# Nanobody mutations against an Emticicia HPt domain

A helical surface that mixes aromatic and aliphatic side chains with charged ones poses a chemical problem: a binder has to cover the nonpolar groups without stripping water from charges it cannot pair. The site considered here, on an HPt domain-containing protein from Emticicia, was such a surface. The binder was a 118-residue nanobody (VHH).

Target sequence, possibly a single domain of the protein: MFETHQFNTILDKEFLLENYDTLEYLLEVFGDFLALMPEEVEEIKAAQAENDKDKVVRKIHAISSAVGFVGGIDLSDRMKKFEVKAKNDPDFDIANEESQAIVNEIDAFIGIIQQEYNQLS

Starting nanobody: EVQLVESGGGLVQAGGSLRLSCAASGFDFKFFSMGWYRQAPGKQRVVVASIRPLGSTDYPDSVKGRFTISRDNAKNTVYLQMNSLKPEDTAVYYCAKGRFGARPPDHWGQGTQVTVSS

The predicted pose of the binder on its target:
């Protein structure tokens, strides 16, 4: 069933099938993601409220890797581009629309992984 | 930059114990699986223990029951407790950083020699 599952189109099915050889392993990885990521997102939001760009950038960097490994290749790439933009512009506003949108997308992505986890469990 | 620094290796008699440590830096340690690998002369580097971010562990049969991997996320450190050591456990032991959830490691430490005499 794992190989024939219709993953949400935001997830890269080929990546997931190439990197995870059993459903049990994939579910353990998704479970770890779901346990860890909500707190990380809340810490980003707190850092935005404190105007702490360095912390936001560090958190985005770490989370983008995790997003990629659970199959969110496009979002991970966009998070890396956001990271570079924020690092390279000393006047970058970590509360701007782009910054808010990327954080909202991470939140929505966690929900997608939760749905996939529930369907595959 | 990712750095992994092993310590605790040495010479020990068969039946003895050693505890290896690996200090990690340059990444957000709590998100990544960590592992211990070993390489005996003329052989491939092979996994002897792995631990996921939330603490679940895996071991090959050759060391199961004798080796215990653990992690301390507050100290960014992974450990390998090795008990009932055998001469065939003689190898260079490497700390390894996994990718989030993926098995193949993407970074290695320099290694620490463990020698078990008969």
């Amino acid at each position: 069933m794992f190989e024939t599952h219709q993953f949400n189109t935001i997830l890269d099915k080929e990546f997931l099938l190439e990197n995870y050889d059993t459903l049990e392993y994939l579910l353990e990885v998704f479970g770890d993601f779901l346990a860890l990521m909500p707190e990380e997102v809340e810490e980003i939001k707190a850092a935005q409220a404190e105007n702490d760009k360095d912390k936001v950038v560090r958190k985005i960097h770490a989370i983008s890797s995790a997003v990629g490994f659970v199959g969110g290749i496009d979002l991970s790439d966009r998070m890396k581009k956001f990271e570079v933009k924020a690092k390279n512009d000393p006047d970058f506003d970590i509360a701007n629309e782009e910054s808010q949108a990327i954080v909202n997308e991470i939140d929505a992505f966690i929900g997608i992984i939760q749905q996939e986890y529930n369907q595959l469990s | 930059e990712v750095q992994l620094v092993e310590s605790g290796g040495g010479l020990v008699q068969a039946g003895g114990s050693l505890r290896l440590s690996c200090a990690a830096s340059g990444f957000d340690f709590k998100f990544f699986s960590m592992g211990w690998y070993r390489q005996a002369p003329g052989k491939q580097r092979v996994v002897v223990a792995s631990i996921r971010p939330l603490g679940s562990t895996d071991y090959p049969d050759s060391v199961k029951g004798r080796f215990t991997i653990s992690r301390d996320n507050a100290k960014n450190t992974v450990y390998l407790q090795m008990n009932s050591l055998k001469p065939e456990d003689t190898a260079v032991y490497y700390c390894a950083k996994g990718r989030f959830g993926a098995r193949p490691p993407d970074h290695w430490g320099q290694g620490t020699q463990v020698t078990v005499s008969s």

Every structure described, and every gain, loss or lack of change in affinity, was a computational estimate rather than a measurement. A script chose the mutations and applied them to the parent sequence, meaning the best design up to that point. The first parent was the starting nanobody, which had no reliably modelled position on the target. Residues are numbered sequentially along each chain, not by an antibody scheme.

1. As a result of F100W, predicted affinity toward the target was neither gained nor lost. The mutation enlarged an aromatic side chain in CDR3, but the binder's placement was uncertain with either ring, so there were no dependable contacts to compare. The starting nanobody remained the parent sequence.

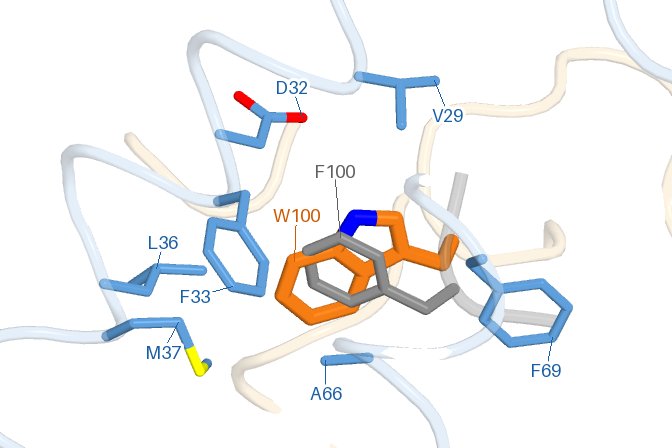
F100W, with the old side chain in gray, the new one in orange and target residues, including Phe33, Leu36 and Phe69, in blue. The close-ups each come from a single predicted structure, whose polar contacts are dashed; the text goes by what most predictions agree on, which may be fewer bonds.

2. For binding to the target, R52Y+F100E was predicted to be detrimental. It removed a positive charge from CDR2 and replaced a CDR3 ring with a carboxylate. Neither this design nor its parent docked convincingly, so contacts could not explain the decline. Both mutations were dropped.

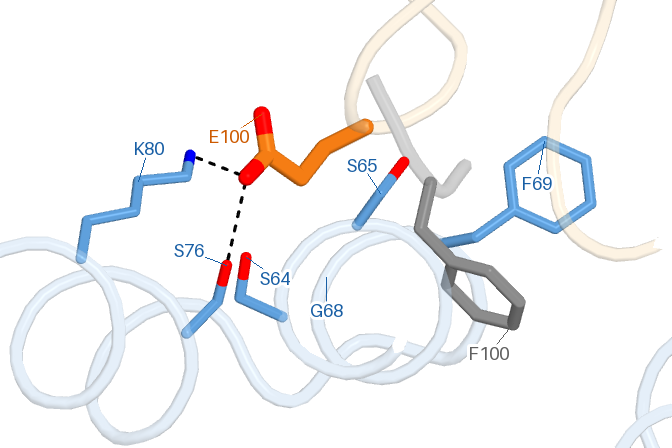
F100E, with the old binder laid onto the new pose, and target residues including Ser65, Phe69 and Lys80.

3. Computed affinity following R99D+A102G, with the parent sequence as reference, increased. A well-defined complex now emerged, in which CDR3 Asp99 lay against target Phe69 and binder Gly102 grazed target Tyr25. Reversing the charge at 99 or freeing the backbone at 102 may have let the loop settle, but their effects were not separated. Both were carried forward.

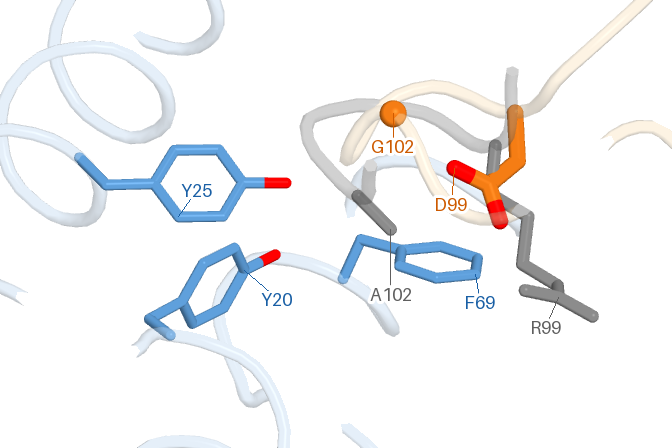
R99D+A102G with target Tyr20, Tyr25 and Phe69.

4. Introducing G101F+R103L into the binder sharply lowered its expected affinity. In the parent's CDR3, the Gly101 backbone had hydrogen-bonded to target Tyr25, and Arg103 had rested on target Phe69. With hydrophobic side chains at both positions, the binding mode became uncertain. The loss could not be assigned to either mutation alone, and the pair was discarded.

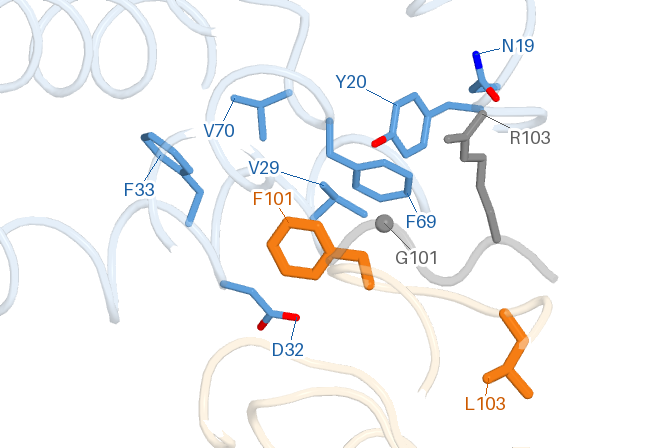
G101F+R103L with target residues including Tyr20, Val29, Phe33 and Phe69.

5. As a result of F100L, much of the predicted affinity was lost. Phe100 of CDR3 had nestled among target Val29, Asp32, Phe33, Ala66 and Phe69, whereas the leucine design had no dependable placement. Leucine is also hydrophobic, so this largely nonpolar patch probably needed the size and flat face of a ring. Phe100 was retained.

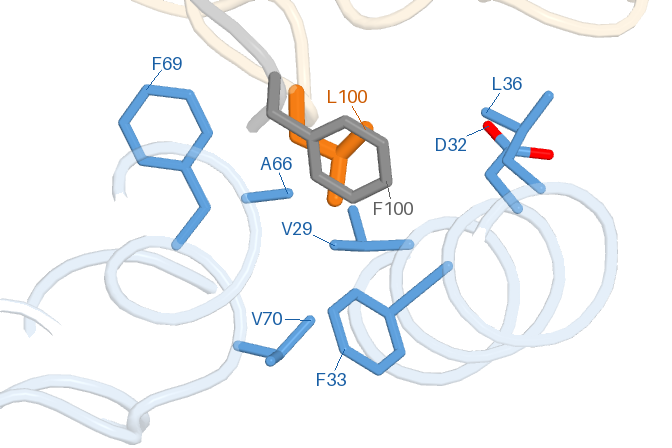
F100L with target residues including Val29, Phe33, Ala66 and Phe69.

6. For modelled binding, R103N was beneficial. Arg103 of CDR3 had leaned on target Phe69, while the shorter, neutral asparagine only brushed target Asn19 and Phe69. Lighter contact did not itself explain the gain, although it may have been costly to hold a long, charged side chain there. This design became the parent sequence.

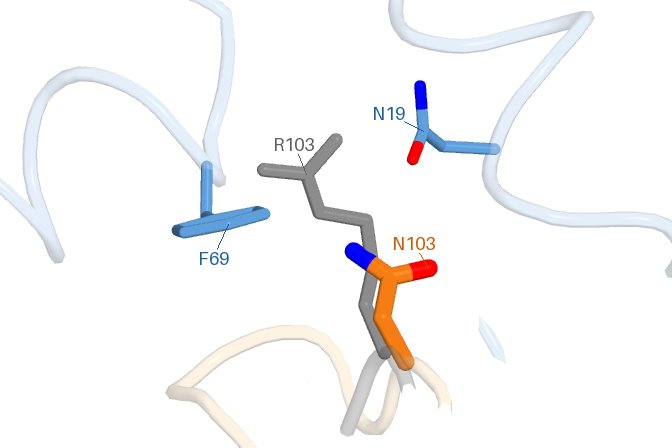
R103N with target Asn19 and Phe69.

7. Following D99L+N103T, predicted affinity decreased relative to the parent sequence. In CDR3, Leu99 met target Phe69 as aspartate had, but Thr103 made no persistent contact. Elsewhere, binder Asp28 gained a salt bridge to target Lys59 and binder Phe31 reached target Ala66, while binder Ser56 lost its hydrogen bond to target Glu28. These distant changes suggested that the nanobody had shifted. Neither mutation was kept.

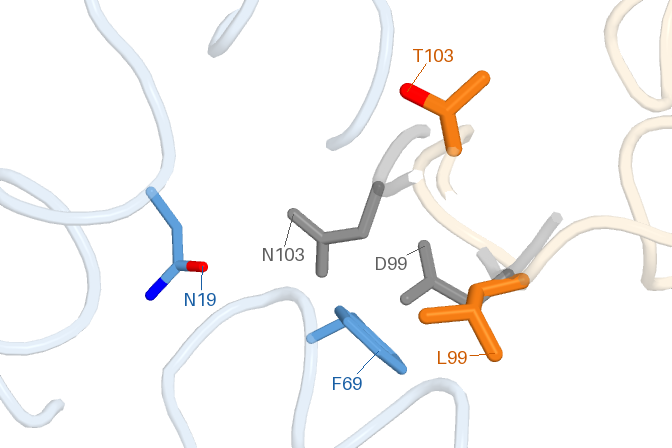
D99L+N103T with target Asn19 and Phe69.

8. Introducing G101W greatly lowered the binder's computed affinity. The backbone of CDR3 Gly101 had bonded to target Tyr25, and with tryptophan no clear complex formed in the model. This isolated mutation suggested that the position lacked room for a large side chain, or needed a backbone conformation easiest for glycine. Either would also fit design 4. Gly101 stayed.

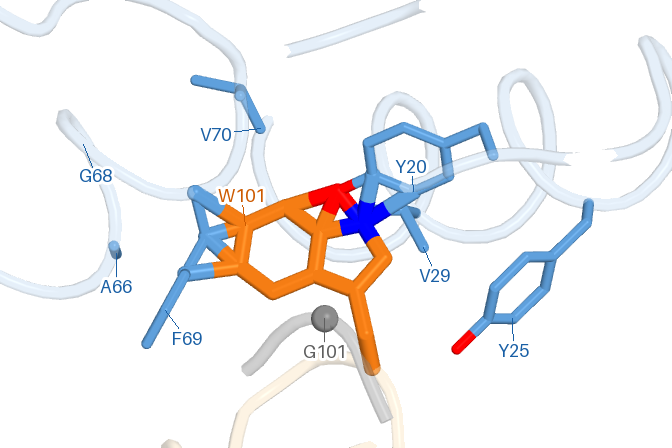
G101W with target residues including Tyr20, Tyr25, Phe69 and Val70.

9. D28A+R52I resulted in a large loss of expected affinity. Asp28 of CDR1 had touched target Ala62. Arg52 of CDR2 had stretched along target Tyr25, Glu28 and Val29, hydrogen-bonding to Tyr25 and forming a salt bridge with target Asp32. Isoleucine can supply neither polar interaction, a plausible reason why the binder no longer docked reliably, though D28A may have contributed. The parent sequence stood.

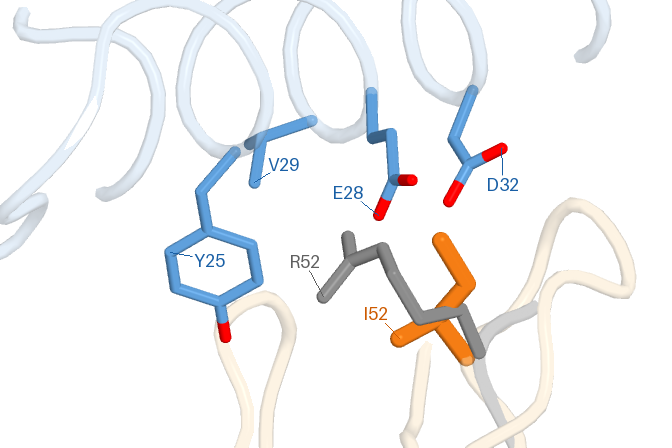
R52I, laid onto the earlier design's pose, with target Tyr25, Glu28, Val29 and Asp32.

10. For predicted binding, N103Y was detrimental. Asn103 of CDR3 had skimmed target Asn19 and Phe69; tyrosine skimmed only Phe69, so its ring bought no substantial packing. Binder Phe31 also lost contact with target Ile63, and binder Ser56 its hydrogen bond to target Glu28. Asn103 was retained.

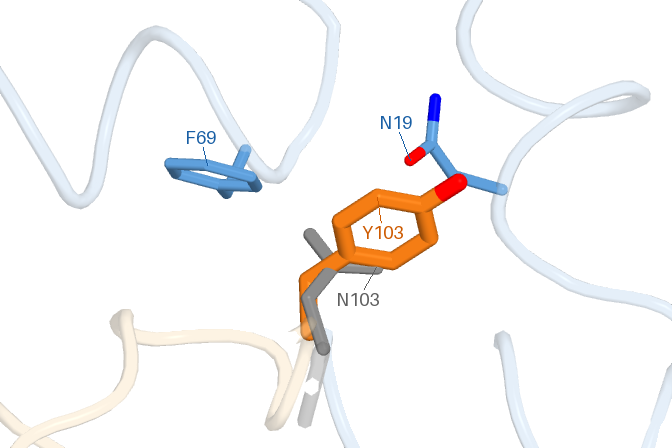
N103Y with target Asn19 and Phe69.

11. Modelled affinity following L54D+S56I fell far below that of the parent sequence. In CDR2, Leu54 had covered target Asp32, Ala35 and Leu36, and Ser56 had hydrogen-bonded to target Glu28. The new design had no settled orientation. In the old one, it would have placed a carboxylate beside target Asp32 and offered target Glu28 no hydroxyl, and either could have hurt. Both mutations were rejected.

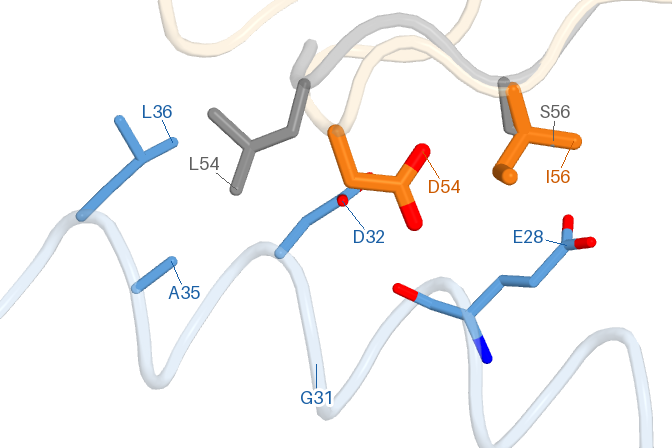
L54D+S56I, laid onto the earlier design's pose, with target residues including Glu28, Asp32, Ala35 and Leu36.

12. Introducing R52Y+S56Q into CDR2 steeply lowered predicted affinity. Binder Arg52 had engaged target Tyr25 and Asp32, and binder Ser56 target Glu28, but the mutant could not be placed with confidence. Both replacements can donate hydrogen bonds, so polarity alone appeared insufficient; charge at 52 or side-chain length at 56 may have mattered. The parent sequence was unchanged.

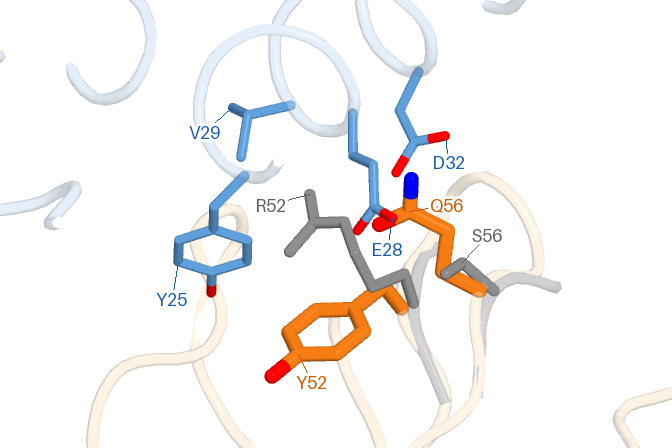
R52Y+S56Q, laid onto the earlier design's pose, with target Tyr25, Glu28, Val29 and Asp32.

13. As a result of S56T+G102M, computed affinity declined. Thr56 in CDR2 kept a hydroxyl but lost serine's hydrogen bond to target Glu28. In CDR3, the backbone bond to target Tyr25 passed from Gly101 to Met102, suggesting a rearranged loop. New packing of binder Phe100 against target Leu36, and of binder Asn103 against target Phe69, apparently did not compensate. Neither mutation was adopted.

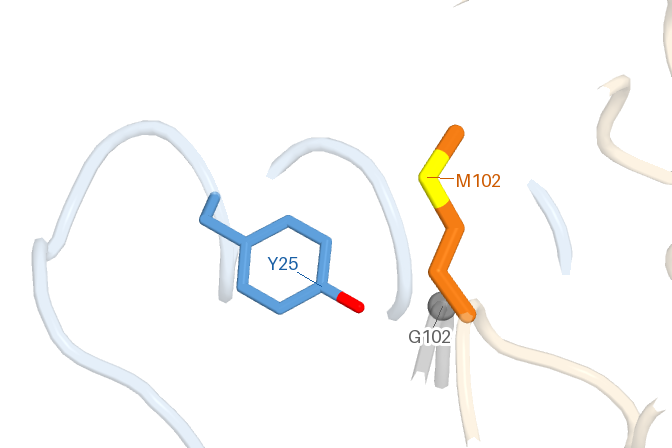
G102M with target Tyr25.

14. For binding to the target, G101P was computed to be strongly detrimental. The glycine backbone in CDR3 had bonded to target Tyr25, whereas the proline design lacked a trustworthy binding mode. Proline restricts backbone angles and has no amide hydrogen. Together with the tryptophan result, this pointed to a need for glycine's small size or flexibility, and Gly101 was kept.

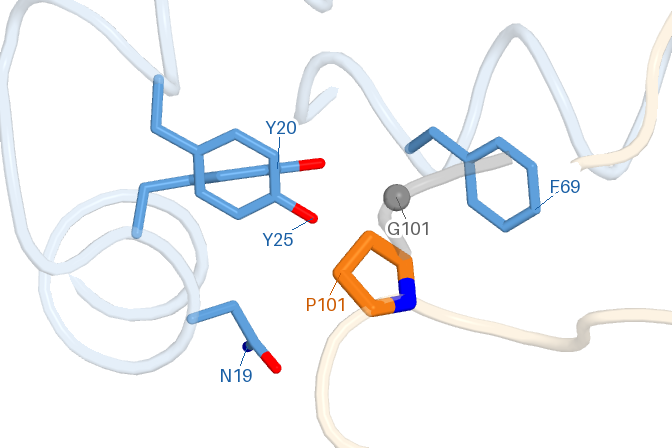
G101P with target Asn19, Tyr20, Tyr25 and Phe69.

15. Expected affinity following R52H+P53N decreased greatly against the parent sequence. In CDR2, Arg52 had bonded to target Tyr25 and Asp32, while Pro53 had lightly touched target Asp32 and Leu36. The mutant's placement was unresolved. Histidine, shorter and mostly neutral, was probably a poor substitute in the salt bridge, but losing proline's rigidity could also have counted. The pair was dropped.

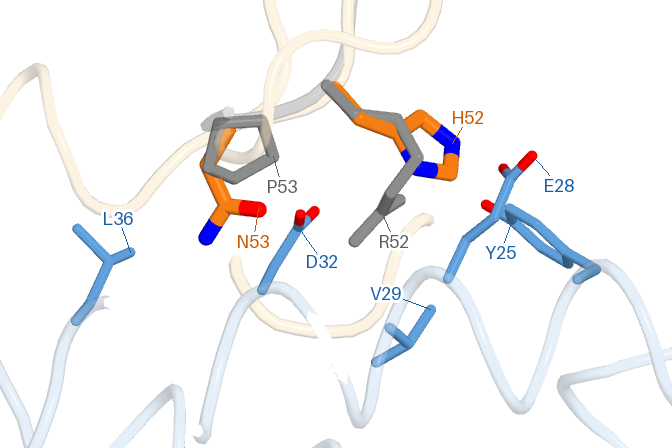
R52H+P53N, laid onto the earlier design's pose, with target Tyr25, Glu28, Val29, Asp32 and Leu36.

16. Introducing L54I into the binder greatly raised its predicted affinity. Ile54 in CDR2 covered the same target residues as leucine: Asp32, Ala35 and Leu36. Binder Phe31 no longer lay against target Ala62, nor binder Arg52 against target Glu28. The contacts did not account for so large a gain, though branching nearer the backbone may have fitted the helix better. This design became the parent sequence.

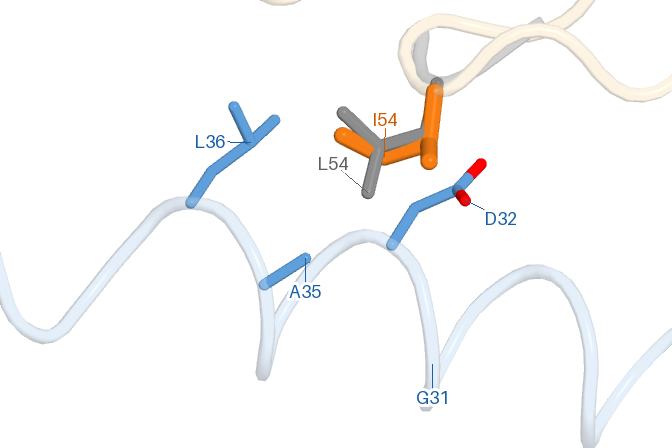
L54I with target Gly31, Asp32, Ala35 and Leu36.

17. As a result of G102Y, a great deal of modelled affinity was lost. Gly102 of CDR3 had only grazed target Tyr25, whereas tyrosine pressed against target Tyr20, Tyr25 and Val29 and hydrogen-bonded to target Glu28. Binder Asn103 also gained packing with target Phe69. However, the backbone bond from binder Gly101 to target Tyr25 disappeared, as in design 13, suggesting that bulk at 102 disturbed an arrangement worth more than the added contacts. Gly102 stayed.

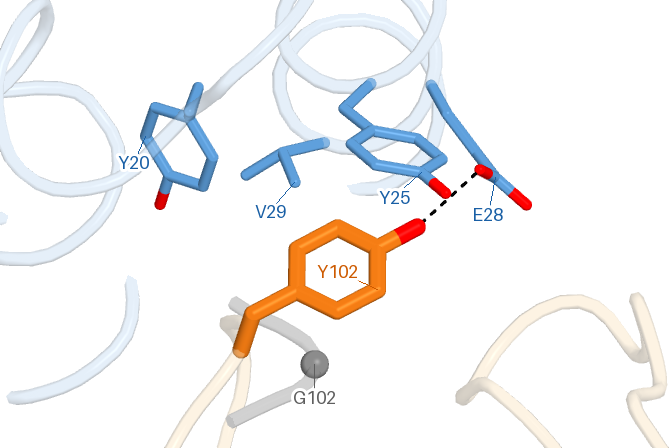
G102Y with target Tyr20, Tyr25, Glu28 and Val29.

18. For predicted binding, S33V+G98S was beneficial. Neither position 33 in CDR1 nor 98 in CDR3 made lasting contact with the target, before or after. Binder Arg52 and Pro53, however, both gained packing against target Asp32. The effect was probably indirect, perhaps through better support of the loops, and could not be credited to either mutation alone. Both were kept.

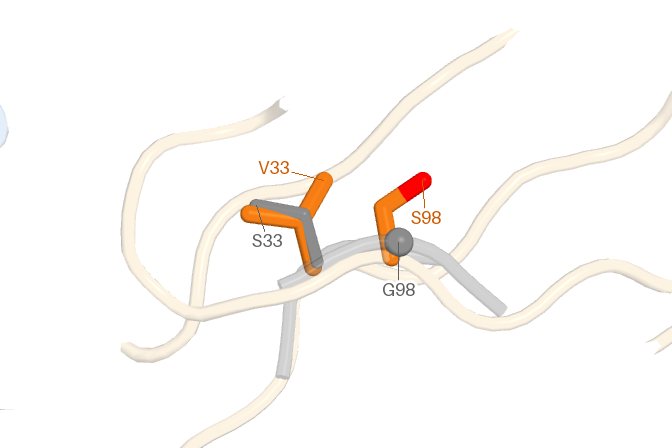
S33V+G98S, with no target residue close enough to be drawn.

Design 18 was the best overall. It carried S33V+L54I+G98S+R99D+A102G+R103N, had a confidently modelled interface and was predicted to bind far better than the starting nanobody.

Final sequence: EVQLVESGGGLVQAGGSLRLSCAASGFDFKFFVMGWYRQAPGKQRVVVASIRPIGSTDYPDSVKGRFTISRDNAKNTVYLQMNSLKPEDTAVYYCAKSDFGGNPPDHWGQGTQVTVSS

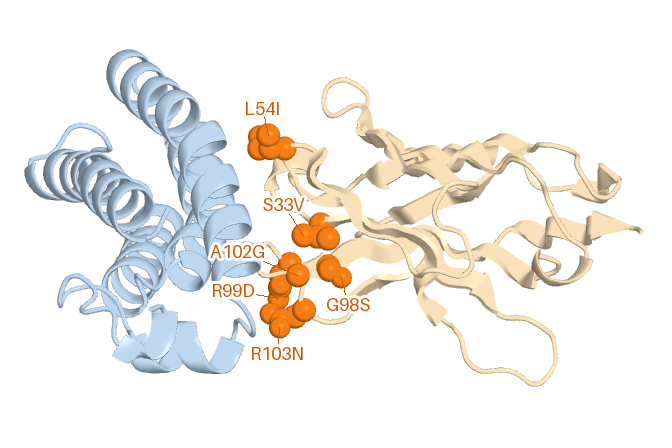
The whole final complex, with the target in pale blue, the binder in pale orange and side chains that differ from the start as orange spheres.

At this site, the predictions favored an aromatic anchor followed by a compact stretch of backbone. Binder Phe100 occupied the patch formed by target Val29, Asp32, Phe33, Ala66 and Phe69, where leucine was a poor substitute; tryptophan was tried only before a defined complex emerged. Glycine was preferred at binder positions 101 and 102, with the Gly101 backbone bonded to target Tyr25. On either side, the favored binder residues were Asp99, against target Phe69, and a small, neutral Asn103.

In CDR2, the predictions favored Arg52 to pair with target Asp32 and Tyr25, Ile54 to cover target Ala35 and Leu36, and Ser56 to bond with target Glu28. The evidence for binder positions 52 and 56 came only from paired mutations. In CDR1, Phe31 lay against target Leu36, Met37, Glu40 and Ile63, and binder Lys30 formed a salt bridge with target Glu40, although neither binder residue was varied. Binder Val33 and Ser98 were favored together without directly engaging the target.

The changes to avoid, by these predictions, were bulk or proline at binder position 101, bulk at 102, tyrosine at 103, loss of the ring at 100, and combinations that removed the CDR2 partners of the target's carboxylates. Extra contacts did not improve predicted affinity when they came at the expense of the existing hydrogen bonds to target Tyr25 or Glu28.